The site on this bacterial PemK/MazF family toxin, part of a type II toxin-antitoxin system, posed a mixed chemical problem. An antibody Fv had to meet acidic side chains, which are costly to bury without polar partners, as well as a surface of nonpolar groups and rings. No laboratory measurements were made: every structure and effect described here was computed.

Target: MIRGDIYRIAKPPGDDPKKFRYFVVVSRDALIRSKFSTVICAPIYTMHDGLSTQVAVDVEEGLKHHSSIHCDALMSIPKHNLTHYVGHLPPEKMQSLNRALANALDIYADELKGS

Starting Fv: VH: EVQLQESGPSLVKPSQTLSLTCSVTGDSVSSNGWSWIRKFPGNKLEYMGYIDNKGTTGYHPSLKSRISITRDTSKNQYYLQLNSVTTEDTATYYCASYDFEVWGAGTTVTVSS VL: DIVLTQSPATLSVTPGDSVSLSCRASQSVQVYLHWYQQKSHESPRLLIKYIFHSLSGIPSRFSGSGSGTDFTLSINSVETEDFGMYFCQQVYSLPYTFGGGTKLEIK

Numbering runs sequentially along each chain, and antibody residues are marked heavy or light. At the start, heavy N53 and K54 engaged target D58, while heavy Y98 and the negatively charged heavy D52 lay by target E60. The light chain covered target I2, D5, Y85 and the stretch from H88 to P91.

## Mutant 1: light F52W

The light F52W variant, set against the starting design, was predicted to be a far weaker binder. Light F52, in CDR-L2, had rested against target I2, but with tryptophan no reliable complex emerged. The larger ring may not have fitted.

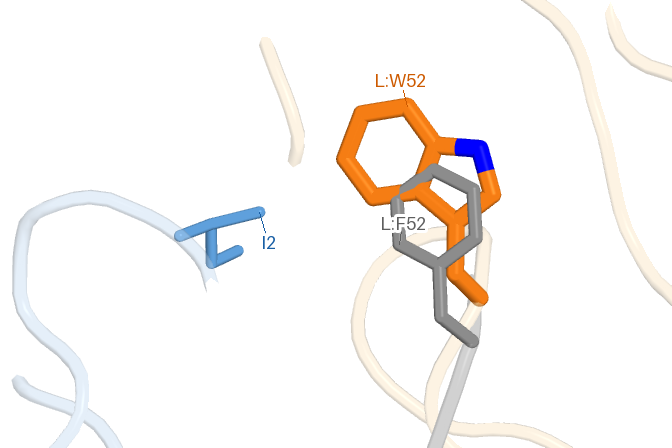
Light F52W beside target I2, with the old side chain gray, the new one orange and target residues blue. Here and below, any dashes link polar atoms that lie close in one sampled model; the description keeps to bonds found in a majority of the models.

## Mutant 2: heavy D52N with light Y50F, F52R and Y92D

For heavy D52N with light Y50F, F52R and Y92D, the computed binding call was much weakened. The change removed a negative charge near target E60 and the hydroxyl from a ring beside H88, but put charges at nonpolar contacts with I2 and P91. Those charges were plausible culprits, though no dependable pose remained and none was tested alone.

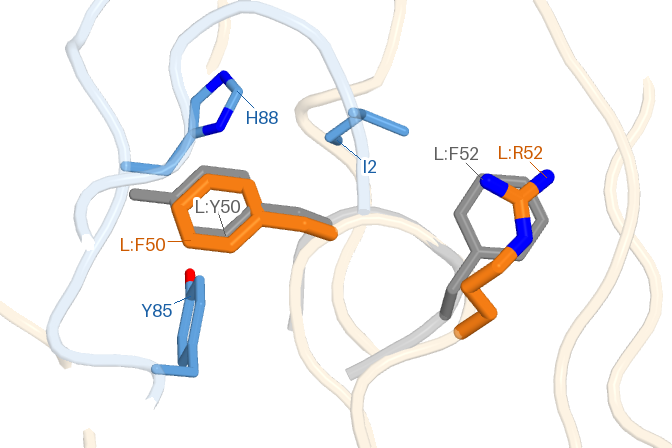
Light Y50F and F52R, overlaid on the earlier pose, near target I2, Y85 and H88.

## Mutant 3: light F52I

With light F52I, the modelled interface bound better. Isoleucine kept the contact with target I2 and added M1, suggesting that a branched aliphatic group fitted these nonpolar residues better than a flat ring. Elsewhere, heavy D52 no longer crowded target E60, and heavy N53 lost contact with V59. This mutant became the running best.

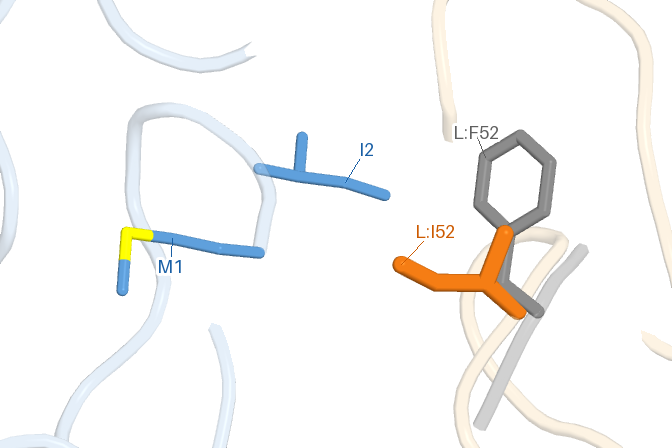
Light F52I with target M1 and I2.

## Mutant 4: heavy N53R

Heavy N53R was, by prediction, a probable improvement. In CDR-H2, the asparagine had only grazed target E60, whereas arginine formed salt bridges with both D58 and E60. Its reach and positive charge apparently suited this acidic pair, and the replacement was carried forward.

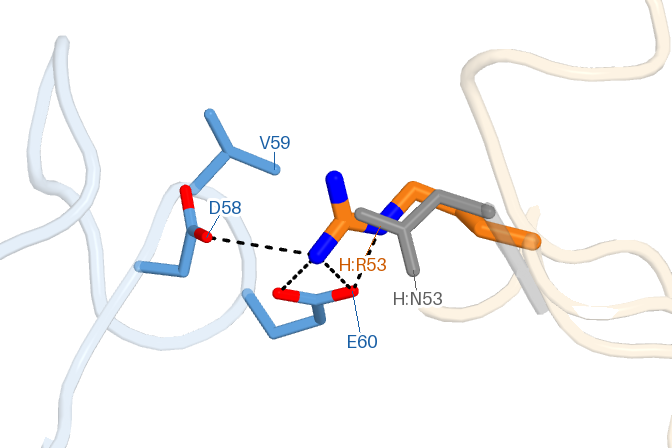
Heavy N53R with target D58, V59 and E60.

## Mutant 5: light Y50Q

The binder was changed by light Y50Q, and predicted binding was impaired. Glutamine still touched target H88, as the CDR-L2 tyrosine had, while heavy Y98 lost a hydrogen bond to the target V59 backbone. A flexible amide may have supported the histidine less well than a broad ring. The tyrosine stayed.

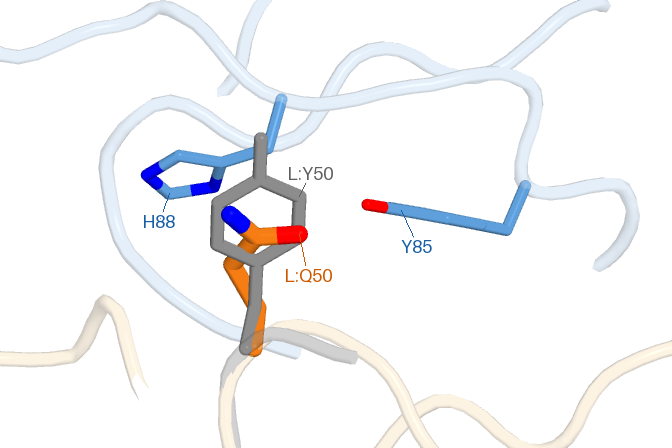
Light Y50Q near target Y85 and H88.

## Mutant 6: light I52A

Against the running best, light I52A was computed to be a much weaker binder. The contacts with target M1 and I2 gave way to an uncertain placement. Alanine was probably too small and tryptophan too large, pointing to a limited size range here.

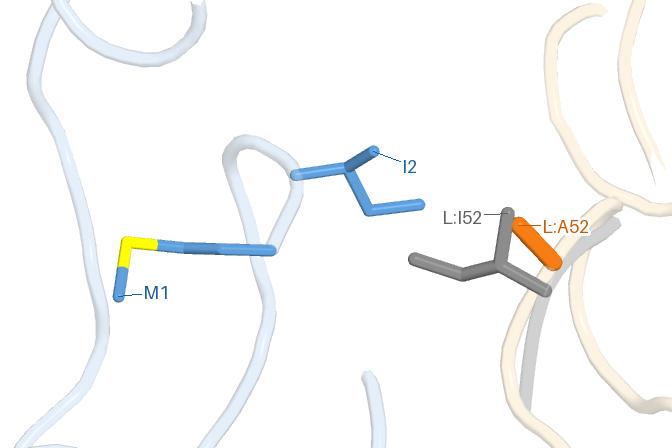
Light I52A with target M1 and I2.

## Mutant 7: heavy R53H

The predicted call for heavy R53H was essentially unchanged binding. Histidine traded the salt bridges for hydrogen bonds to target D58 and E60 and lay against both residues and V59, so a positive charge seemed dispensable. Heavy D52 again approached target E60, and heavy Y98 lost its backbone hydrogen bond. Arginine was retained.

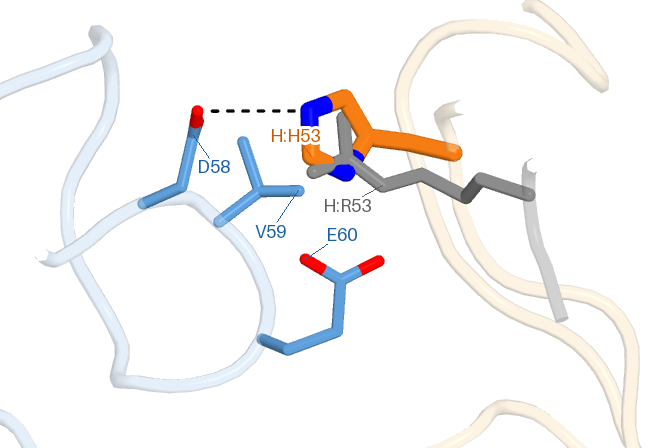
Heavy R53H with target D58, V59 and E60.

## Mutant 8: heavy Y98S with light V31I, H53V and Y92T

With heavy Y98S and light V31I, H53V and Y92T, the interface was expected to bind far worse. Rings that had met target E60, Y85 and P91 were removed, along with the histidine that hydrogen-bonded to D5, while the side chain beside I2 and H88 grew. No convincing complex formed, and the blame could not be divided.

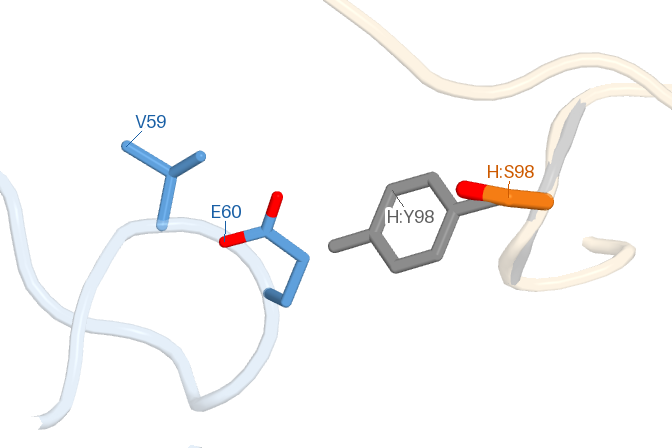
Heavy Y98S, superimposed on the earlier pose, near target V59 and E60.

## Mutant 9: heavy D52E, D99N and E101D with light V29I

Heavy D52E, D99N and E101D with light V29I gave a probable improvement in modelled binding. Neither the old residues nor the new heavy D101 and light I29 held steady target contacts. Heavy E52 now touched target E60, and heavy N99, in CDR-H3, hydrogen-bonded to the backbone of V59 and E60.

An amide can donate hydrogen bonds and avoids repelling nearby acids, which may have helped, but no replacement was isolated. Heavy R53 exchanged its salt bridge to target E60 for a backbone hydrogen bond, and heavy Y98 lost its bond to V59. All four replacements entered the running best.

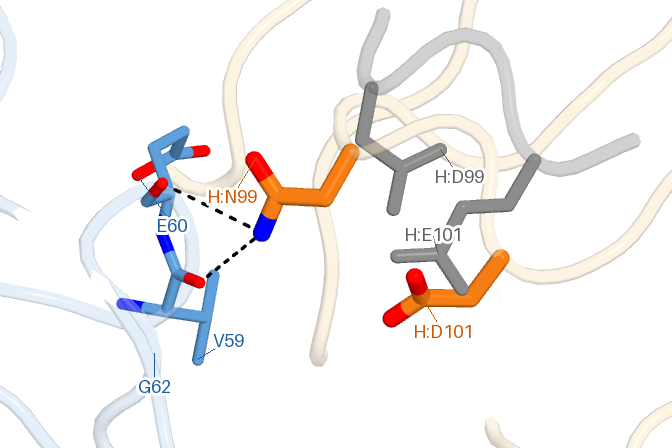
Heavy D99N and E101D, shown with target V59, E60 and G62.

## Mutant 10: light Y32D, Y50N, H53Y and Y92W

Light Y32D, Y50N, H53Y and Y92W led to a large predicted impairment. Small polar groups replaced the two tyrosines around target H88, and larger rings replaced the partners of D5 and P91. Both lost packing and crowding were possible, but the pose was too uncertain to tell.

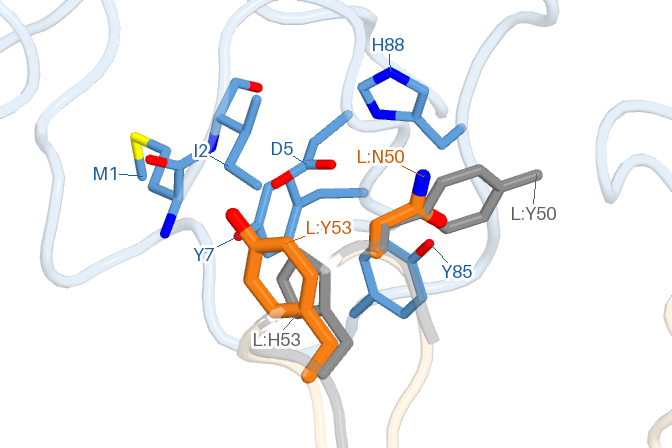
Light H53Y and Y50N, placed on the earlier pose, with target M1, I2, D5, Y7, Y85 and H88.

## Mutant 11: heavy E52T and R53H with light I51L and S54L

The variant with heavy E52T and R53H and light I51L and S54L was predicted to bind about as well as the running best. Threonine kept the contact with target E60, and histidine again hydrogen-bonded to D58 and E60. Light L51 newly reached target I2, while light position 54 still lacked a steady partner. The added contact brought no net gain, and nothing was kept.

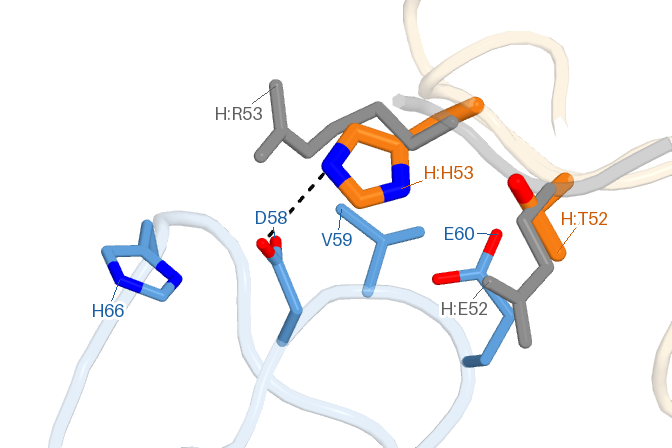
Heavy R53H and E52T with target D58, V59, E60 and H66.

## Mutant 12: light Y32W

For light Y32W, the computed call was weakened binding. The CDR-L1 tyrosine had lain against target H88, P90 and P91 and hydrogen-bonded to the L89 backbone. Tryptophan preserved all of this and added M94, so the contacts did not explain the decline.

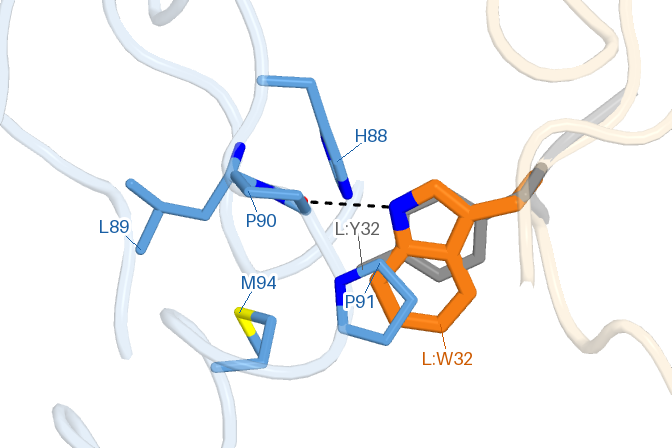
Light Y32W with target H88, L89, P90, P91 and M94.

## Mutant 13: heavy G33V and N99R with light Y32S and Y92K

After heavy G33V and N99R with light Y32S and Y92K, the modelled interface bound much worse. Valine added bulk where a CDR-H1 glycine had skimmed target V59 and E60, arginine replaced the amide bonded to their backbone, and both rings beside P91 disappeared. Any of these might have cost the complex its defined pose.

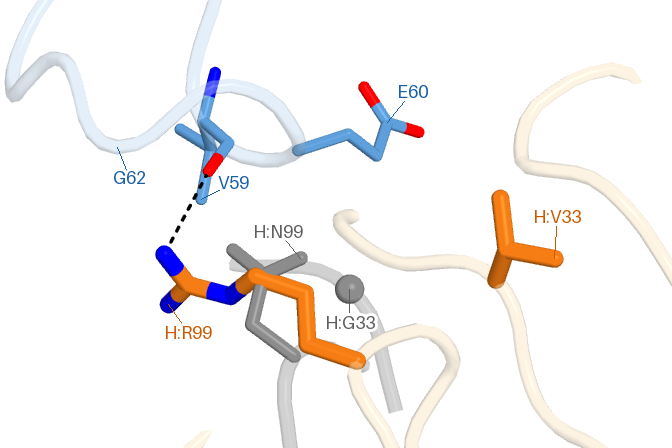
Heavy N99R and G33V near target V59, E60 and G62.

## Mutant 14: light Y32L

Light Y32L was a probable large impairment in the prediction, and no trustworthy complex remained. Leucine offered neither a flat face for the target prolines nor a donor for the L89 backbone. Tryptophan had offered both and suffered less, suggesting that hydrophobicity alone was insufficient.

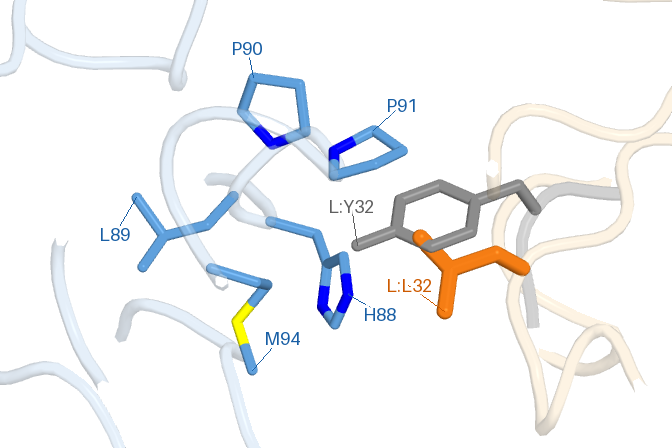
Light Y32L with target H88, L89, P90, P91 and M94.

## Mutant 15: light H53I

What followed light H53I was a severe drop in computed binding. This CDR-L2 histidine had hydrogen-bonded to target D5 and leaned on Y85. The mutant could not be placed reliably, perhaps because isoleucine left the carboxylate without a polar partner.

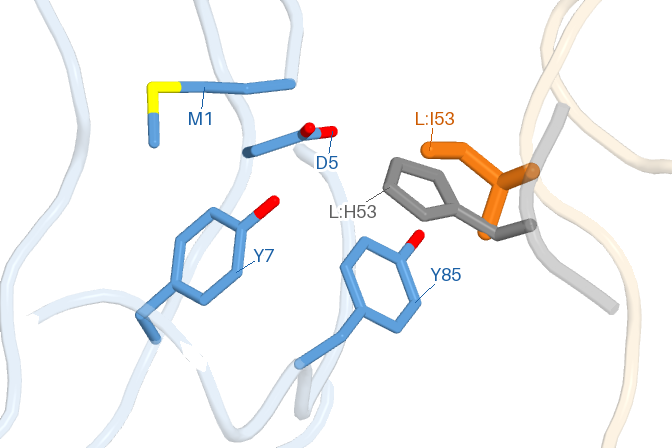
Light H53I near target M1, D5, Y7 and Y85.

## Mutant 16: heavy R53K with light V31T, Y32E and Y92F

Compared with the running best, heavy R53K with light V31T, Y32E and Y92F was predicted to be a far weaker binder, without a settled pose. Lysine kept the charge that had faced target D58, threonine added polarity beside I2, and phenylalanine kept a ring for P91. Losing light Y32 was a likely contributor, given the single replacements there, but was not isolated.

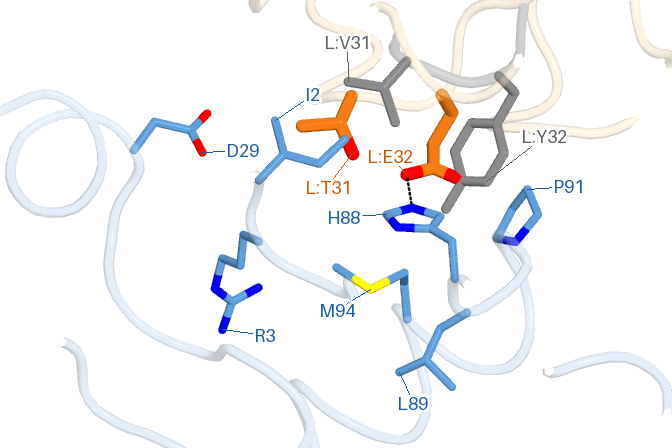
Light Y32E and V31T with target I2, R3, D29, H88, L89, P91 and M94.

## What the predictions favored

The best design was mutant 9, carrying heavy D52E, N53R, D99N and E101D and light V29I and F52I. It was predicted to bind far better than the start, with moderate confidence in its interface.

Final Fv: VH: EVQLQESGPSLVKPSQTLSLTCSVTGDSVSSNGWSWIRKFPGNKLEYMGYIERKGTTGYHPSLKSRISITRDTSKNQYYLQLNSVTTEDTATYYCASYNFDVWGAGTTVTVSS VL: DIVLTQSPATLSVTPGDSVSLSCRASQSIQVYLHWYQQKSHESPRLLIKYIIHSLSGIPSRFSGSGSGTDFTLSINSVETEDFGMYFCQQVYSLPYTFGGGTKLEIK

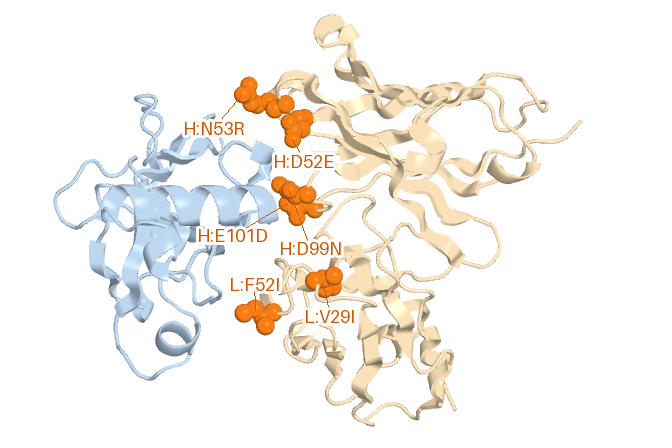
The whole final complex, with the target pale blue, the binder pale orange and side chains that differ from the start as orange spheres.

On the light chain, the predictions favored a medium-sized aliphatic group at position 52 against target M1 and I2, histidine at 53 for D5, and tyrosines at 32 and 50 around H88 to P91. Light V31 and Y92 also touched the target but were never varied alone.

On the heavy chain, they favored arginine or histidine at position 53 as a donor to target D58 and E60. Heavy E52, Y98 and N99 completed that patch, with N99 bonding to backbone, though their separate contributions remained unknown.

The changes to avoid were a very large or very small side chain at light 52, loss of the ring at light 32 or 50, enlargement of light Y32, and a nonpolar residue facing target D5.